# Side-chain swaps in an antibody Fv against a DUF5071 protein

The target is a DUF5071 domain-containing protein from Bacillaceae, possibly a single domain of it.

Target sequence: MAQNKHDFGSIYKLKELDRTELLPLLPSLMKWIQDMNWPIAEEVAELLLEFPNEIVPYIEKVLETDDNVWKYWCLEILVKRLPEESRKVFETDLIRLVERPTAEEKLEELDETAMFILQTIK

Starting Fv, with heavy (H:) and light (L:) chains each numbered sequentially: VH: QVQLVQSGSELKKPGASVKVSCKASEYTYTNFLINWVKQAPGQGFEWMGWISSNPPGTTYAQGFTGRFVFSLDTSVSTAYLQISSLKAEDTATYYCANEHKMILDYWGQGTTVTVSS VL: DVVMTQTPPSLPVNPGEPASISCRSSQSVSESNPFNYFHWYLQKPGQSPQLLIYKISKRFSGVPDRFSGSGSGTDFTLKISWVEAEDVGVYFCSQLPGSLVTFGGGTKLEIK

The two are predicted to dock like this:
Amino acid sequence: MAQNKHDFGSIYKLKELDRTELLPLLPSLMKWIQDMNWPIAEEVAELLLEFPNEIVPYIEKVLETDDNVWKYWCLEILVKRLPEESRKVFETDLIRLVERPTAEEKLEELDETAMFILQTIK
Amino acid sequence: QVQLVQSGSELKKPGASVKVSCKASEYTYTNFLINWVKQAPGQGFEWMGWISSNPPGTTYAQGFTGRFVFSLDTSVSTAYLQISSLKAEDTATYYCANEHKMILDYWGQGTTVTVSS
Amino acid sequence: DVVMTQTPPSLPVNPGEPASISCRSSQSVSESNPFNYFHWYLQKPGQSPQLLIYKISKRFSGVPDRFSGSGSGTDFTLKISWVEAEDVGVYFCSQLPGSLVTFGGGTKLEIK
Repeated sequence: MAQNKHDFGSIYKLKELDRTELLPLLPSLMKWIQDMNWPIAEEVAELLLEFPNEIVPYIEKVLETDDNVWKYWCLEILVKRLPEESRKVFETDLIRLVERPTAEEKLEELDETAMFILQTIK
Repeated sequence: QVQLVQSGSELKKPGASVKVSCKASEYTYTNFLINWVKQAPGQGFEWMGWISSNPPGTTYAQGFTGRFVFSLDTSVSTAYLQISSLKAEDTATYYCANEHKMILDYWGQGTTVTVSS
Repeated sequence: DVVMTQTPPSLPVNPGEPASISCRSSQSVSESNPFNYFHWYLQKPGQSPQLLIYKISKRFSGVPDRFSGSGSGTDFTLKISWVEAEDVGVYFCSQLPGSLVTFGGGTKLEIK
């Protein structure tokens, strides 16, 4: 697993694993997207998106936290890029963010991001 | 809102060192992430790199990998830029800028370093 | 290597008239791609830079609605629907490809 923002070697090793080996690592990979300003961030996001159904429960757990930047990145880089059927799972959470955001959630534009995603759901 | 206050301007001789400070106020994020930017007189901007507290890390742009050192003191919400072996070409205004969600949203007032004999 | 080319380098404008500033990137930028954000800044005379427009088209807090940003792919535009004296300064575009930061060369807006 990567230990800091410069650990490219860990990402290449992760890309060599098959799906059954990657599946138990998903919770750890989710923590890496708390901040997206590091060189391996895109590769981590692409790995997570290979498991669109399996990451749904982990995203739901993030949405229950007070880490509004982590919520922002989960919505911005994962939920926006999920298949429609997976995006629909978040409909209630997205409606809440649009209609009843906390001040801190609004500061991080979670209401705007949620509105955009809702408009893609049929 | 983040405010960044930089240390005062400095006049230096070639070969000396300088350490510019950048203190953040009202910083509430878990990651203290500061970018440094050089603006030579009458010129545009050169990005020098960034320093991050969580996870710890630095990146230096090409051309800034030698005499330039970034550091943080998170206990006082302060970032530092140290330039050693100053050259005339280091004469510039140096800015710190806060990075939040990949946006340089707030900038310090700048510190002018003048290197002359 | 991302190169940002701004045009024009200097833009004299009469007060009350519109202004348009272009920025062309050597690397494609998309609002849906969180790894490469595109922004506009203003440096007024004697001041530090201030953020105007982030993520292509969003106005930062306190920025008047006469400023608007648009574009996609490699071509981006900052528009001022009517220029005021307080708008003078150097405008520059920026993007953050792969957590690196690149700036355009700048456009100096002047009152005629």

None of these binders has been made or assayed, so all structures and binding effects are predictions.

## L: S to F at position 99

With S to F at light-chain position 99, the Fv is predicted to bind about as tightly as the starting design. In CDR-L3, L:S99 rests against the target's loop residues N37 and W38. Phenylalanine keeps those contacts and extends to P39, but the hydrogen bond from H:N31 to target D35 disappears. The added surface and the lost bond may offset each other. The starting design remains the current lead.

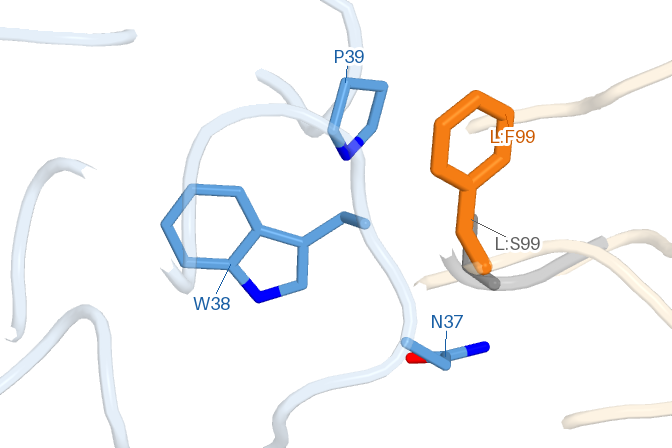
S to F at L:99 beside target N37, W38 and P39, with the old side chain gray, the new one orange and target residues blue. Throughout, dashed lines are the polar contacts of just the one model drawn; a bond that most other predictions lack is treated as absent in the text.

## L: F to Y at position 35

Against the current lead, F to Y at light-chain position 35 is computed to give stronger binding. In CDR-L1, L:F35 lies against target M36, A41 and E42. Tyrosine keeps M36 and E42, leaves A41, and picks up A45, E46 and I77, while forming hydrogen bonds to E46 and R81.

This patch combines nonpolar surface with charged helical residues, a plausible fit for an aromatic ring with a polar tip. Packing and hydrogen bonding change together, so this comparison cannot separate their contributions. The variant becomes the current lead.

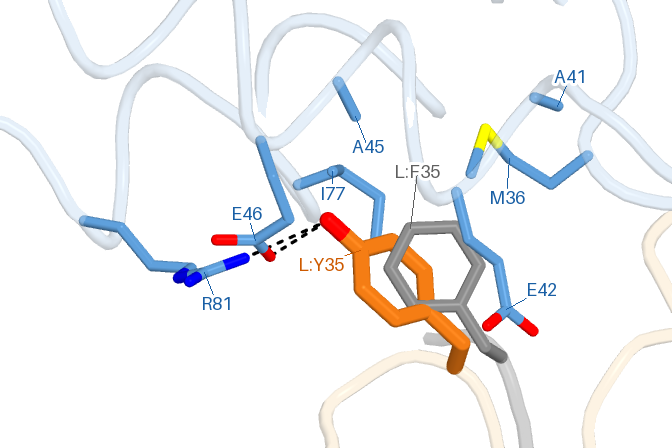
F to Y at L:35, with target M36, A41, E42, A45, E46, I77 and R81.

## L: Y to H at position 54

Swapping Y to H at light-chain position 54 is expected to lower affinity. Although it belongs to the framework, L:Y54 both presses against target E109 and hydrogen-bonds to it. The shorter histidine only grazes that glutamate, probably because it lacks the reach. L:K55 gains a salt bridge to E109, which is apparently too little compensation. Tyrosine stays.

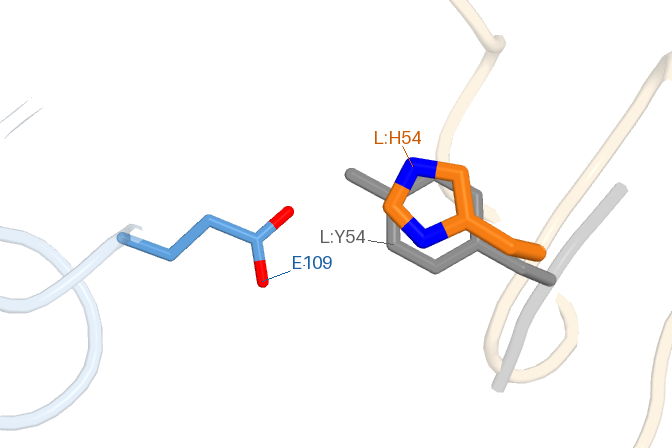
Y to H at L:54, with target E109.

## L: G to W at position 98

The variant with G to W at light-chain position 98 is modelled as a weaker binder than the current lead. L:G98, in CDR-L3, makes only glancing contact with target E42, whereas tryptophan lies against it. The added contact does not explain the decline. Covering a carboxylate with a large ring may cost it hydration, or the loop may depend on glycine's flexibility. The swap is dropped.

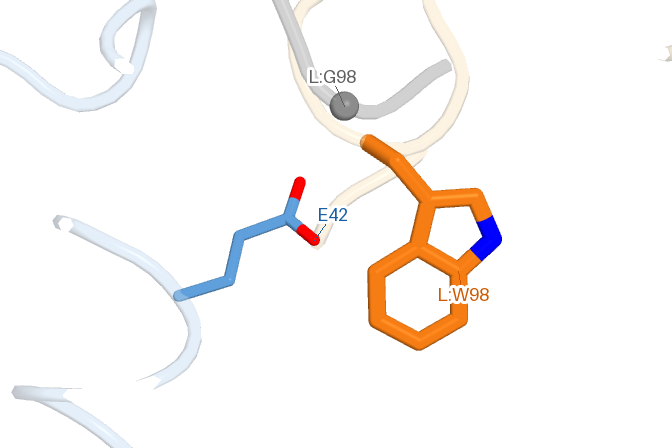
G to W at L:98, with target E42.

## L: Y to L at position 54

With Y to L at light-chain position 54, the Fv is predicted to bind far more loosely. The complex cannot be modelled reliably, so there are no new contacts to interpret. Leucine has neither an aromatic ring nor a group that could replace the hydrogen bond from L:Y54 to target E109. Together with the milder loss for histidine, this suggests that the site needs both length and a polar end. The current lead is unchanged.

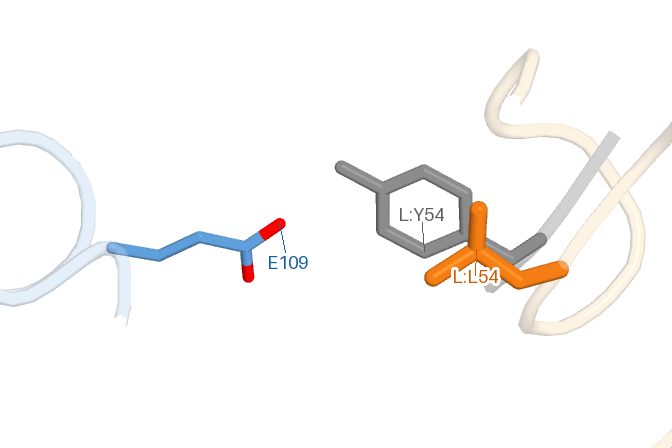
Y to L at L:54, with target E109.

## L: Y to R at position 35

Compared with the current lead, Y to R at light-chain position 35 gives weaker predicted binding. Arginine hydrogen-bonds to the backbone of target M36 and W38 and still touches E42. It gives up the tyrosine's packing against M36, A45, E46 and I77, along with the bonds to E46 and R81. Despite the nearby glutamates, it forms no salt bridge. A flexible, charged chain seems to cover this patch less well than a ring, and L:Y35 is kept.

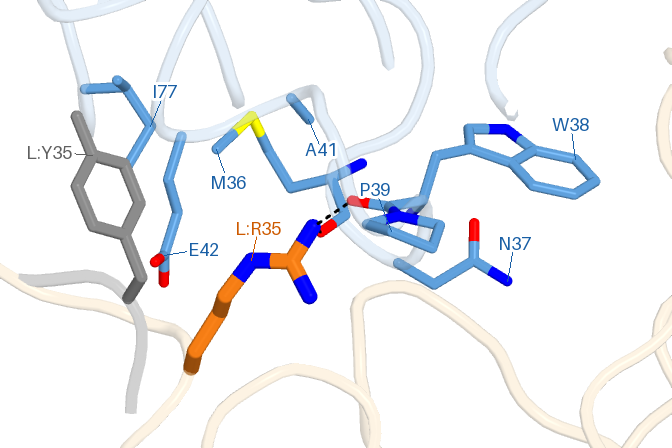
Y to R at L:35, with target M36, N37, W38, P39, A41, E42 and I77.

## L: K to D at position 55

Swapping K to D at light-chain position 55 is expected to reduce affinity sharply. L:K55, in CDR-L2, hydrogen-bonds to target Y72, and with aspartate no dependable binding arrangement emerges. The swap shortens the side chain and reverses its charge near target E76, on an already acidic surface. Lost reach and repulsion are both plausible causes. Lysine stays.

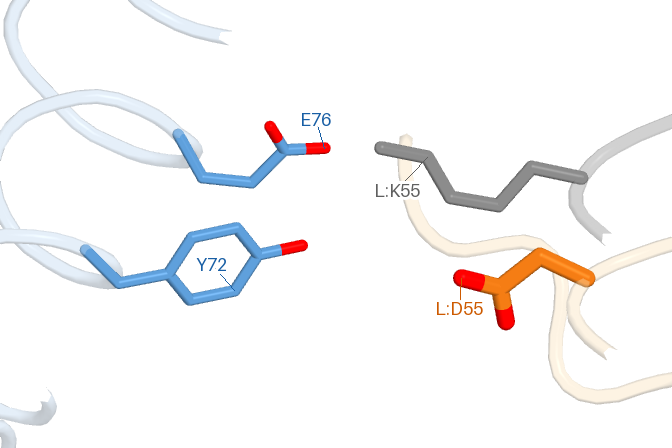
K to D at L:55, with target Y72 and E76.

## H: M to R at position 102

The variant with M to R at heavy-chain position 102 is modelled as a stronger binder than the current lead. H:M102, in CDR-H3, contacts target W73. Arginine keeps that contact and also lies along M36 and N37. Nearby, L:S99 loses its packing and backbone hydrogen bond with target N37 and gains contact with P39.

Arginine's long chain and flat, charged end are well suited to aromatic and amide neighbours. It forms no salt bridge here, so broader packing is a likely explanation, perhaps helped by the target's negative charge. This variant, carrying L:Y35 and H:R102, becomes the current lead.

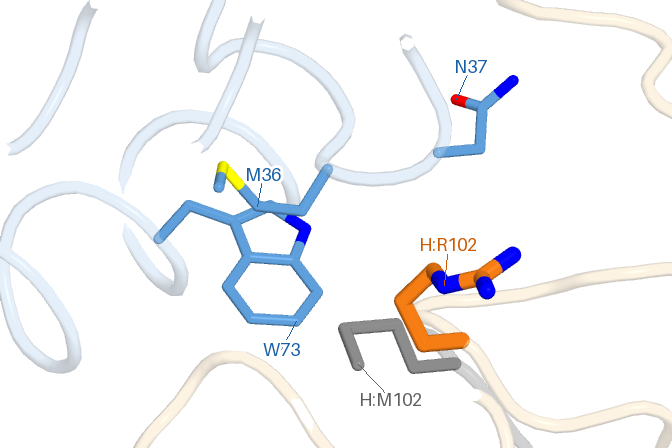
M to R at H:102, with target M36, N37 and W73.

## H: L to N at position 33

With L to N at heavy-chain position 33, predicted binding is much like that of the current lead. H:L33, in CDR-H1, sits against target N37, while asparagine only brushes D35 and N37. Elsewhere, H:W50 gains contact with target K5, H:S52 loses target W38, and H:E99 comes close to the like-charged target D35. These shifts have little net effect, suggesting that leucine's contact is not essential. The swap is not carried forward.

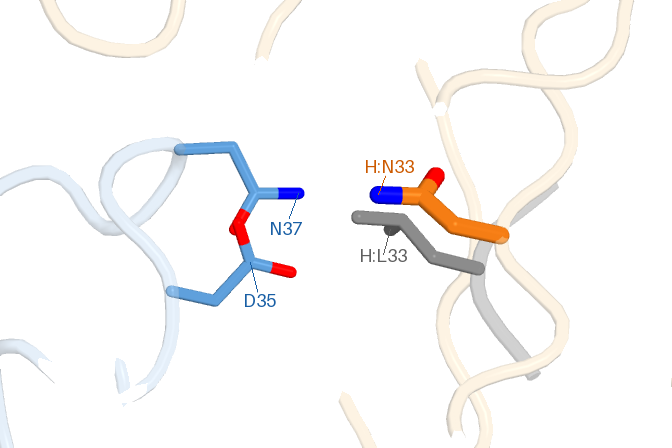
L to N at H:33, with target D35 and N37.

## L: Y to F at position 35

Set against the current lead, Y to F at light-chain position 35 is computed to bind equivalently. Phenylalanine retains target M36, E42, A45 and I77 but loses the contact with E46 and the hydrogen bonds to E46 and R81. The bond from H:N31 to target D35 also goes.

This reversal qualifies the earlier gain from tyrosine. With H:R102 present, phenylalanine reaches A45 and I77, which it did not do in the starting design. Ring placement may therefore matter more than the hydroxyl's bonds. The current lead keeps L:Y35.

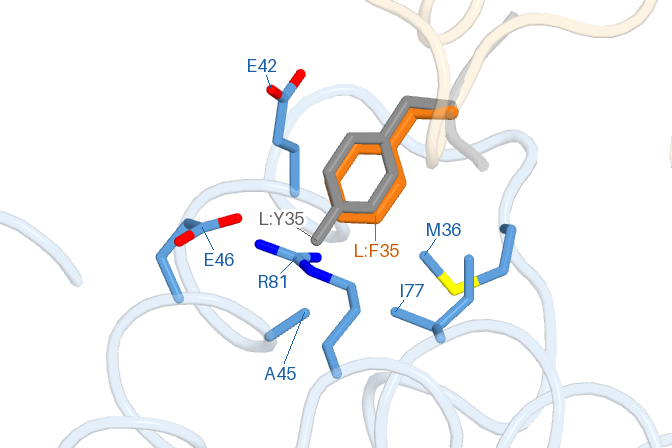
Y to F at L:35, with target M36, E42, A45, E46, I77 and R81.

## H: T to P at position 58

Swapping T to P at heavy-chain position 58 is expected to leave affinity about where it is. In the current lead, H:T58 in CDR-H2 makes no persistent contact with the target, and neither does proline. H:W50 and H:S52 both lose their contact with target W38, perhaps because proline reshapes the loop, but at no evident cost. Threonine is retained.

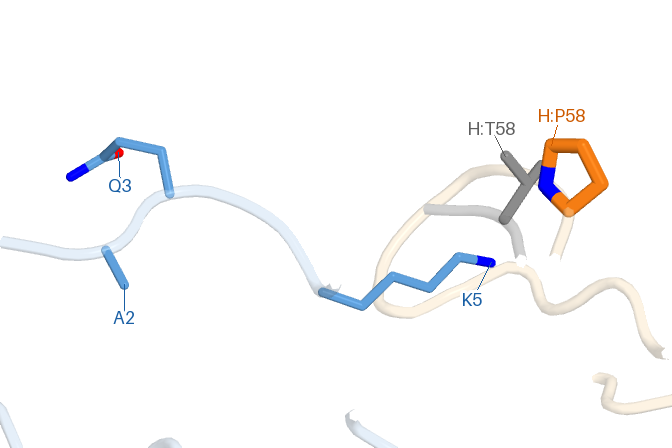
T to P at H:58, with target A2, Q3 and K5.

## H: Y to F at position 29

The variant with Y to F at heavy-chain position 29 is predicted to be neither stronger nor weaker than the current lead. Either ring at this CDR-H1 position just skims target E108. The hydroxyl makes no bond to the target, which probably explains why removing it matters so little. The current lead stands.

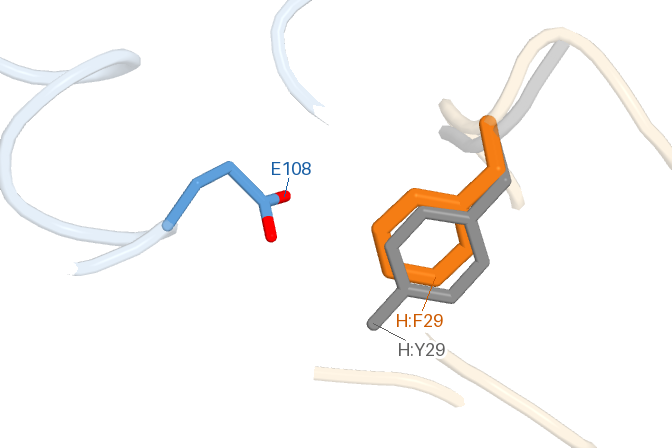
Y to F at H:29, with target E108.

## H: H to G at position 100

With H to G at heavy-chain position 100, the Fv is predicted to bind much more weakly. H:H100, in CDR-H3, lies against target E108 and hydrogen-bonds to it. The glycine variant yields no trustworthy model of the complex. Removing the side chain takes away that anchor and may also loosen the loop carrying H:K101 and H:R102. Histidine stays.

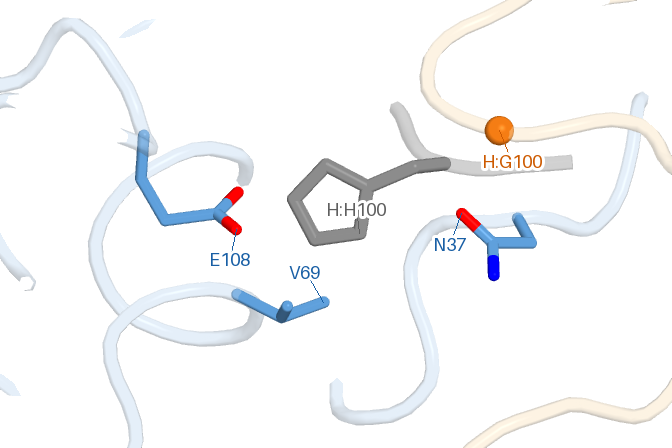
H to G at H:100, with target N37, V69 and E108.

## H: T to S at position 58

Relative to the current lead, T to S at heavy-chain position 58 gives equivalent predicted binding. Where threonine has no lasting contact, the serine variant forms a backbone hydrogen bond with target H6. That residue lies near the target's N-terminus, which may be too mobile for the bond to add much. As with proline, the position appears tolerant, and the swap is not adopted.

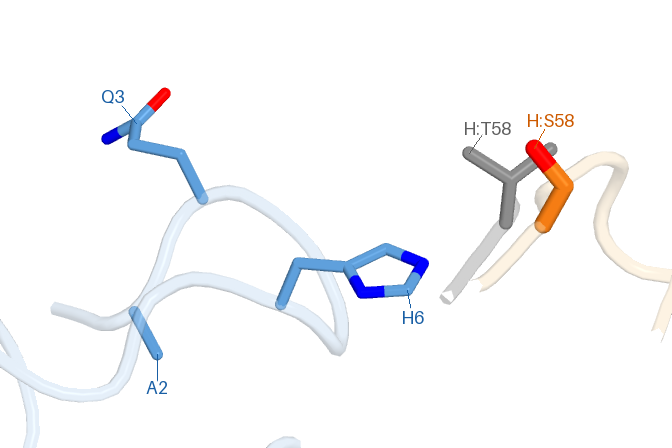
T to S at H:58, with target A2, Q3 and H6.

## The final design

The best design combines F to Y at L:35 with M to R at H:102. It is predicted to bind far better than the starting Fv, and its interface is modelled with confidence.

Final sequence: VH: QVQLVQSGSELKKPGASVKVSCKASEYTYTNFLINWVKQAPGQGFEWMGWISSNPPGTTYAQGFTGRFVFSLDTSVSTAYLQISSLKAEDTATYYCANEHKRILDYWGQGTTVTVSS VL: DVVMTQTPPSLPVNPGEPASISCRSSQSVSESNPYNYFHWYLQKPGQSPQLLIYKISKRFSGVPDRFSGSGSGTDFTLKISWVEAEDVGVYFCSQLPGSLVTFGGGTKLEIK

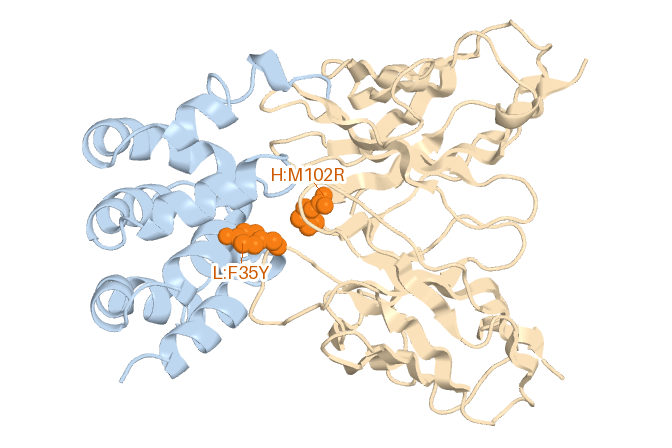
The final complex, with the target pale blue, the binder pale orange and the side chains that differ from the start as orange spheres.

## What the predictions favor on this target

The predictions favor long or aromatic hydrogen-bonding side chains at the target's acidic E108 and E109 and neighbouring Y72. H:H100 engages E108, L:Y54 engages E109, and L:K55 bonds to Y72. Every replacement tried at these binder positions lowers predicted affinity. The models also show salt bridges from H:K101 to target E108 and from L:K58 to target E109 and E112, plus a bond from L:Y37 to target Y72, though no swap tests them.

Across target M36, E42, A45 and I77, the preference is for an aromatic ring at L:35, with tyrosine and phenylalanine comparable once H:R102 is present. Beside target M36, N37 and W73, arginine at H:102 is favored over methionine. H:29, H:33, H:58 and L:99 tolerate the swaps tried without predicted benefit.

The changes to avoid are shortening L:Y54, stripping the side chain from H:H100, making L:55 acidic, replacing the L:35 ring with arginine, and putting a bulky ring at L:G98. An extra contact alone is a poor guide to predicted affinity here.